The target is a C-type lectin domain-containing protein from Caenorhabditis nigoni.

Target sequence: MIKLKSQIFDESFTYIEAAERCEALGGDGLMAIPDMKGHETIRYVVRFKLPSSDYFFVGLTRSDENSEWRWTLPNLVNDDSVMNWSLEEMKGPGLYSALDFADINNKDPLRVQTGDAVAGFMCHFPGK

Starting minibinder sequence: MKSPIEEFEEKLRKIKEKSKKRKKDPNEKLFGEISLEIYKEGNKYILELTLKDGDRARLELEDQ

The predicted pose of the binder on its target:
Amino acid sequence: MIKLKSQIFDESFTYIEAAERCEALGGDGLMAIPDMKGHETIRYVVRFKLPSSDYFFVGLTRSDENSEWRWTLPNLVNDDSVMNWSLEEMKGPGLYSALDFADINNKDPLRVQTGDAVAGFMCHFPGK
Amino acid sequence: MKSPIEEFEEKLRKIKEKSKKRKKDPNEKLFGEISLEIYKEGNKYILELTLKDGDRARLELEDQ
């Protein structure tokens, strides 16, 4: 049975700062909402309540620009295969990723982010 | 015929009207702006959103 607990933050940090923030708040890292039918609705809520952030960092990273992208919490992602975000737009320099929630019509919202990009972020919280 | 998304958008509009309760509990900063839980009940995924002001929404995500 899948159970995901996430919280979404509208604070402007770099990826590393966001990850450290998640841990400081008791989370165990960055995560994403699953790519499933309901994500469009979550995108509407986020745009409505958190209008200052267009991008939200998620837990898809790579070790270097020649490595494959991997989810940082693979045990949660691999359990039911619901993290099916398209990687078609994940090209160019950068080791980090964010979801582009500014355009509700994006079908491929994942974007590569460099280490100096700032965005909001999504934290995973265990144990709820 | 209304789609589930149109119904949810109406709920969001009502939540926007209530966002005036913004100034309040100093303890709210311990959690994010939006809390999401996703879990499976039978053959359906359930999505529950909780906003900082305590408003909640529940969606059943169809199998397709």
């Amino acid at each position: 049975m899948i159970k995901l607990k996430s919280q979404i933050f509208d604070e402007s940090f770099t990826y590393i700062e966001a990850a450290e923030r998640c841990e400081a708040l008791g989370g165990d890292g960055l995560m994403a909402i699953p790519d499933m039918k309901g994500h469009e609705t979550i995108r509407y809520v986020v745009r409505f309540k958190l209008p200052s952030s267009d991008y939200f960092f998620v837990g898809l990273t790579r070790s270097d620009e020649n490595s494959e992208w991997r989810w940082t919490l693979p045990n949660l992602v691999n359990d039911d295969s619901v993290m099916n975000w398209s990687l078609e737009e994940m090209k160019g320099p950068g080791l980090y990723s964010a979801l582009d929630f500014a355009d509700i019509n994006n079908k491929d919202p994942l974007r590569v982010q460099t280490g100096d990009a700032v965005a909001g972020f999504m934290c995973h919280f265990p144990g709820k | 015929m209304k789609s589930p998304i149109e119904e949810f958008e109406e709920k969001l509009r009502k939540i926007k009207e209530k966002s005036k309760k913004r100034k309040k509990d100093p303890n709210e900063k311990l959690f994010g702006e939006i809390s999401l839980e996703i879990y499976k009940e039978g053959n359906k995924y359930i999505l529950e959103l909780t906003l900082k002001d305590g408003d909640r929404a529940r969606l059943e995500l169809e199998d397709q």

Every structure and outcome here is a prediction, and none has been measured.

Problem 1: What does E33I, in the binder's first strand, do to the starting design?

Solution: The variant is expected to be a weaker binder. Neither it nor the start has a reliable placement on the target, so contacts cannot explain why.

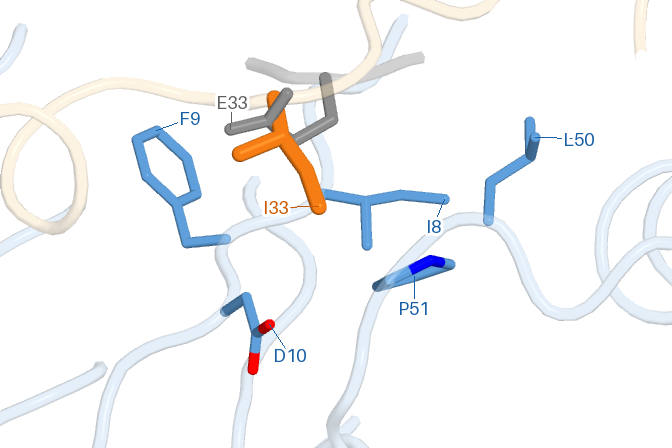
E33I near target I8, F9 and D10, with the old side chain gray, the new one orange and target residues blue. These views use one predicted model apiece and draw its polar contacts as dashes; the text follows the consensus of the predictions, so the two can differ.

Problem 2: How does D53L, in a binder loop, compare with the start?

Solution: It is a predicted loss. A hydrophobic side chain replaces an acidic one, but the binding mode stays uncertain and offers no explanation.

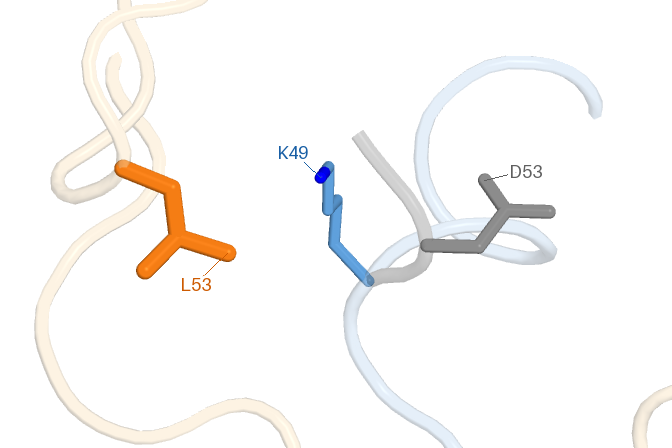
D53L near target K49, with the old binder laid onto the new pose.

Problem 3: What follows from pairing L30P in a loop with I38M in the first strand?

Solution: The prediction is about level with the start, which remains the running best. This variant does settle on the target. Binder M38 forms a backbone hydrogen bond with target L4 and lies against L4, P34, G38, T41 and I42, while binder P30 makes no consistent contact.

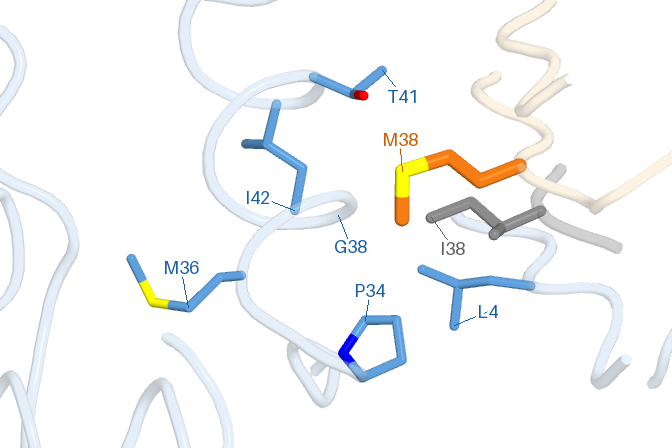
I38M with target L4, P34, G38, T41 and I42.

Problem 4: How does the start respond to E9A in the helix together with E33M?

Solution: The variant comes out behind in the prediction. It drops two negative charges and has no dependable pose, so the loss cannot be traced to either edit.

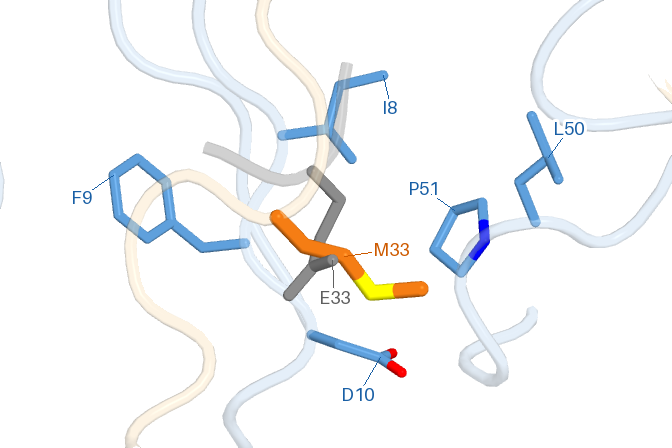
E33M near target I8, F9 and D10.

Problem 5: What happens when E37K reverses a charge in the binder's first strand?

Solution: The variant scores below the start in the prediction. Its placement is again too uncertain to give a structural reason.

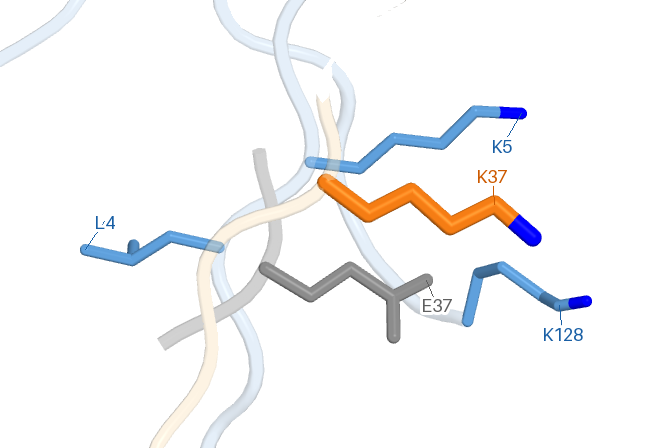
E37K near target L4, K5 and K128.

Problem 6: What do S19A in the helix and K40R in the first strand do together?

Solution: They give a predicted gain, and this variant becomes the running best. The binder now has a defined pose, though its A19 makes no lasting contact and its R40 only grazes target M1. Alanine may steady the helix, but these contacts explain little, and neither edit is tested alone.

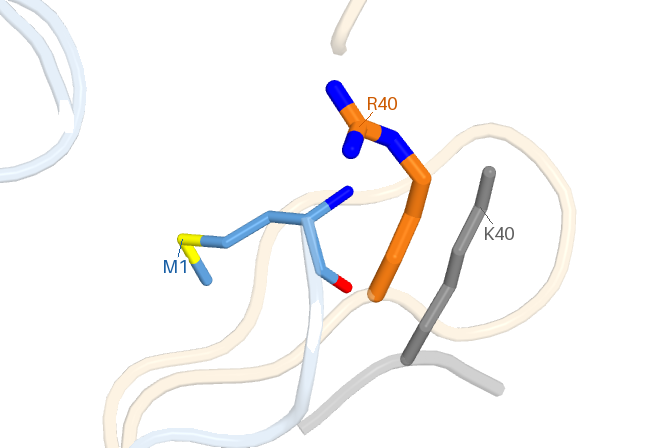
K40R near target M1, with the old binder laid onto the new pose.

Problem 7: How does the running best take I34V and L47I, in its first and second strands?

Solution: The result is expected to be a much weaker binder. Binder I34 makes a backbone hydrogen bond with target I8 and packs against I8 and L50, while binder L47 rests on target T41. With the edits, no reliable pose remains. Side-chain length and branching may matter closely at one or both positions.

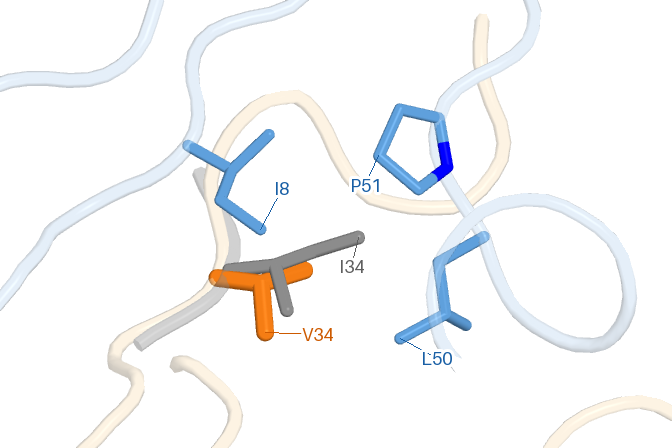
I34V near target I8, L50 and P51.

Problem 8: What comes of F31L in a loop combined with L36F in the first strand?

Solution: It is a large predicted loss. In the running best, binder F31 touches target L50, and the backbone of binder L36 pairs with target S6. The variant has no settled placement. Either the smaller group at 31 or the bulkier one at 36 could be responsible.

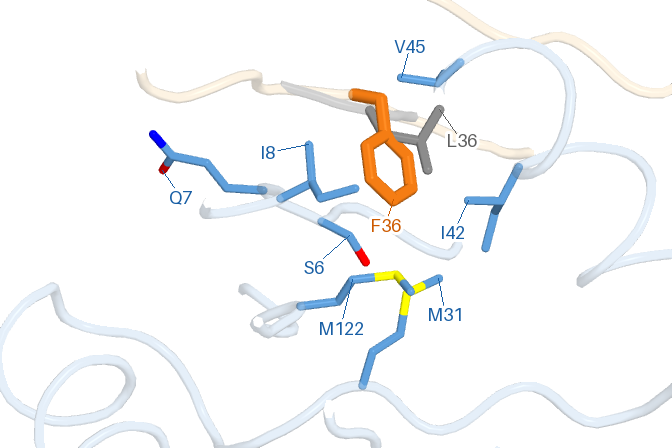
L36F near target S6, I8, I42 and V45.

Problem 9: What does L36W do on its own?

Solution: It comes out far behind in the prediction. The defined pose disappears, including the backbone bond to target S6. Both aromatic replacements at binder position 36 accompany large losses, suggesting too little room for a ring where the strands pair.

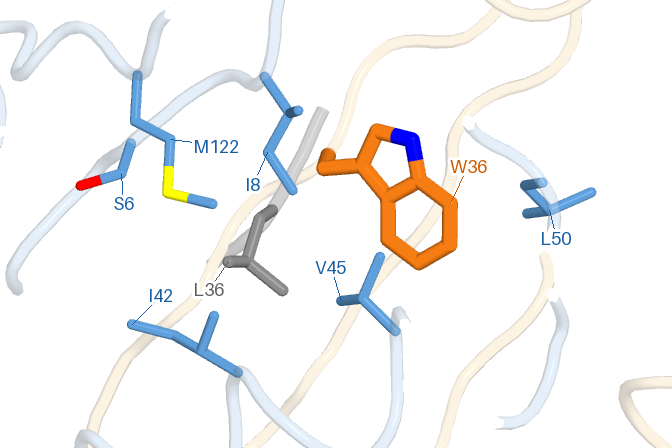
L36W near target S6, I8, I42 and V45.

Problem 10: How do three conservative edits, E9D, Y39F and L61V, fare together?

Solution: The variant is expected to be a weaker binder. Beforehand, binder E9 lies against target F48, binder Y39 against target K3, and binder L61 just brushes target K37 and T41. Each edit trims a side chain, and the pose becomes uncertain, with no way to single out a cause.

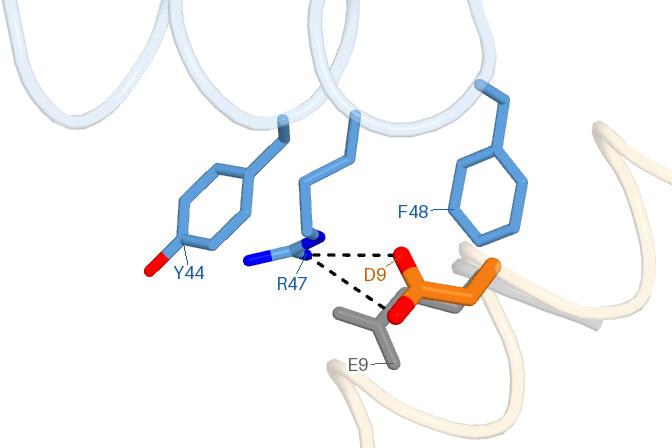
E9D near target Y44, R47 and F48.

Problem 11: What happens with E33M and I38M in the first strand plus E62P in the third?

Solution: This is a large predicted gain, and the variant becomes the running best. Binder M33 keeps the contact E33 had with target F9 and adds Q7. Binder M38 retains the backbone bond to target L4 and the packing on L4 and I42, exchanging M1 for G38. Where binder E62 only skims target K37, the backbone of P62 hydrogen-bonds to it.

Elsewhere, binder K29 and R40 gain salt bridges with target D10 and D35, respectively, and binder G32 pairs with the D10 backbone. Hydrogen bonds from binder K16 and Y45 to the target backbone are lost. Longer strand pairing with charge pairs at both ends plausibly explains the gain, but no single edit can take the credit.

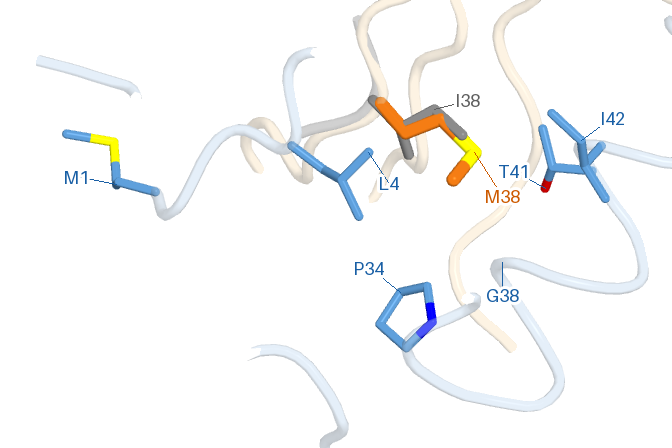
I38M with target M1, L4, G38 and I42.

Problem 12: What is the effect of L51M in the binder's second strand?

Solution: The variant comes out ahead in the prediction and is carried forward as the running best. Binder L51 has no persistent contact, whereas M51 reaches target L50, probably because methionine is longer and more flexible. Binder S35 also gains a hydrogen bond to target Q7, although binder K16 loses its bond to the target K49 backbone and binder I34 leaves target P51.

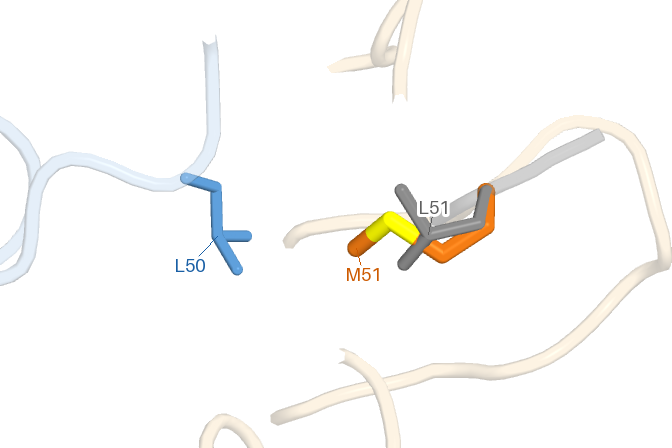
L51M with target L50.

Problem 13: How does the binder fare with E9A and K20L in the helix and G32P in a loop?

Solution: It scores far below the running best in the prediction. Binder A9 still touches target F48 but cannot keep E9's salt bridge with R47. Binder P32 lies against target L50 and gives up G32's backbone bond with D10, consistent with proline's lack of an amide hydrogen. Position 20 has no stable contact either way. The lost polar links are likely causes, though their shares are unknown.

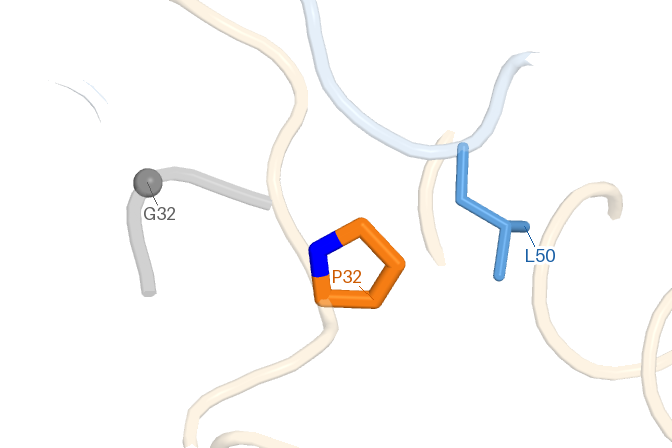
G32P near target L50, with the old binder laid onto the new pose.

Problem 14: What does L47K do in the binder's second strand?

Solution: The variant is expected to be a far weaker binder. Binder L47 covers target T41, I42 and V45, while K47 touches only T41, with an added hydrogen bond. The salt bridges to target R47 and D35 also vanish. That new bond apparently cannot repay placing a charge against a largely hydrophobic patch.

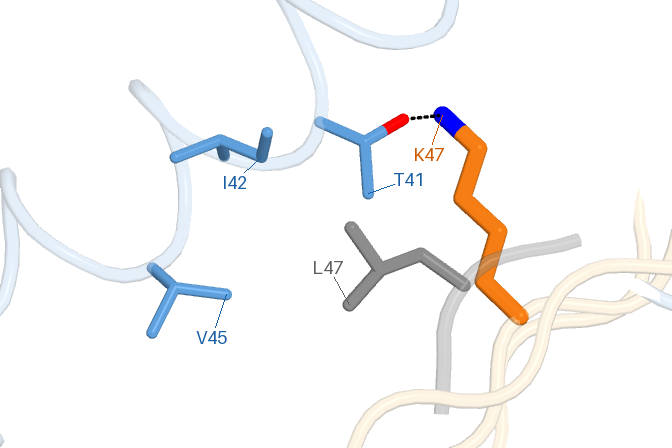
L47K with target T41, I42 and V45.

Problem 15: What results from I34M in the first strand with Y45D in the second?

Solution: The pair brings a large predicted loss. Binder M34 keeps I34's contacts with target I8 and L50 and adds P51. Binder D45 forms a salt bridge with target K3 but abandons Y45's packing on K37, G38 and T41, and binder K29 loses its salt bridge with target D10. Removing the ring from the target helix looks the likelier cause, though neither edit is isolated.

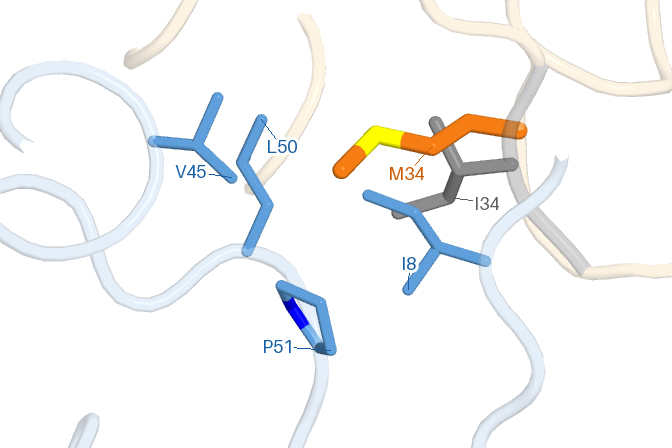
I34M with target I8, L50 and P51.

Problem 16: How do M38V and R40K, both in the first strand, compare with the running best?

Solution: They come out far behind in the prediction. Binder V38 keeps the backbone bond to target L4 and adds one to K3, but no longer reaches P34 or G38. Binder K40 bonds to the target M1 backbone and lacks R40's salt bridge with D35. Binder E37 also loses its salt bridge with target K3. Extra backbone bonding seems not to make up for shorter reach and lost charge pairs.

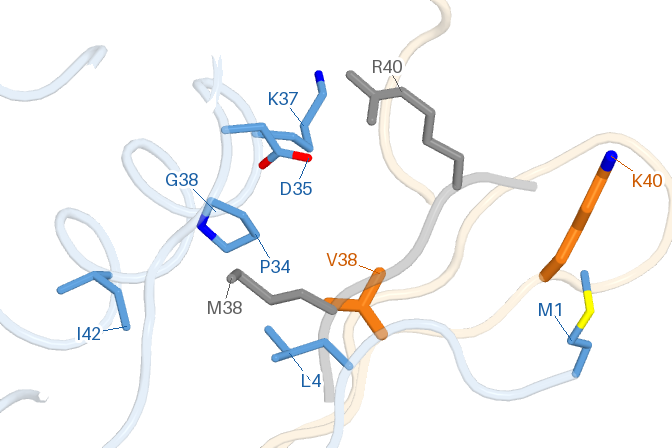
M38V and R40K with target M1, L4, P34, D35 and G38.

Problem 17: What happens when E37F places a ring on the binder's first strand?

Solution: A much weaker binder is expected. Binder E37 lies along target K3 and K5 and forms a salt bridge with K3. F37 touches both and L4 too, but cannot pair with a charge, and the salt bridge between binder E9 and target R47 is also lost. The lysines appear to favor an acidic partner, which would fit the earlier result with E37K.

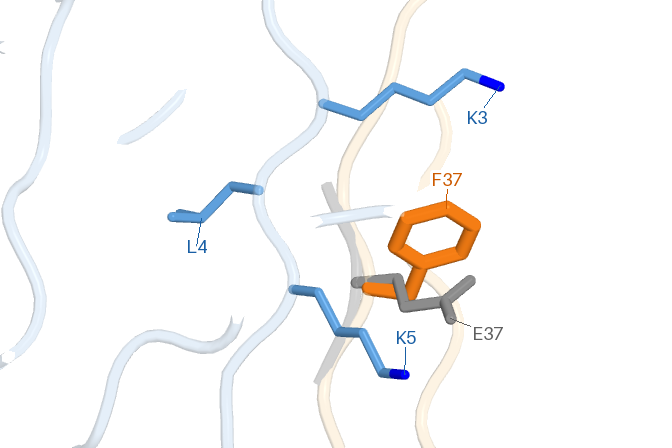
E37F with target K3, L4 and K5.

The overall best is the variant from Problem 12, which carries S19A, E33M, I38M, K40R, L51M and E62P. It has a confidently modelled interface and is expected to be a far stronger binder than the start.

Final sequence: MKSPIEEFEEKLRKIKEKAKKRKKDPNEKLFGMISLEMYREGNKYILELTMKDGDRARLELPDQ

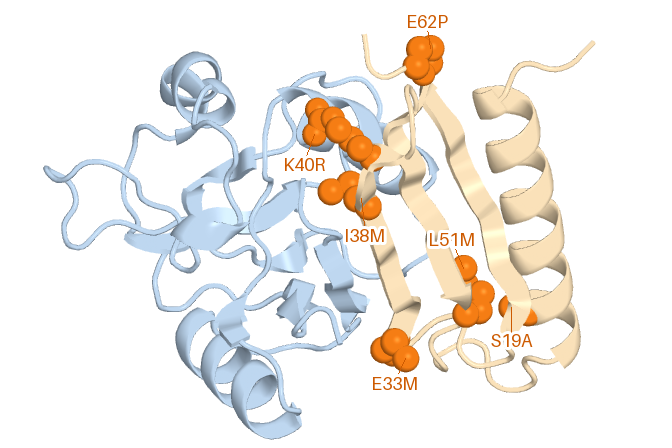
The final complex, with the target pale blue, the binder pale orange and side chains that differ from the start as orange spheres.

The predictions favor a binder that runs alongside the target's N-terminal strand, with binder G32, I34, L36 and M38 making backbone bonds to target D10, I8, S6 and L4, respectively. Beside this pairing, they favor hydrophobic cover for the target helix and the loop after it. Binder M38 reaches target P34 and G38, Y45 lays its ring over K37, G38 and T41, and L47 covers T41, I42 and V45. Binder I5, F8, L59 and L61 meet target Y44, while F31, I34 and M51 gather around target L50.

Around the edges, the favored design matches charges: acidic binder E9 and E37 face target R47 and K3, and basic binder K29 and R40 face target D10 and D35.

The clearest things to avoid, each a predicted loss as a single edit, are tryptophan at binder position 36, lysine at 47, and phenylalanine or lysine at 37. Combined edits give more tentative warnings against proline at 32, aspartate at 45, and shorter side chains at 9, 34, 38 and 40.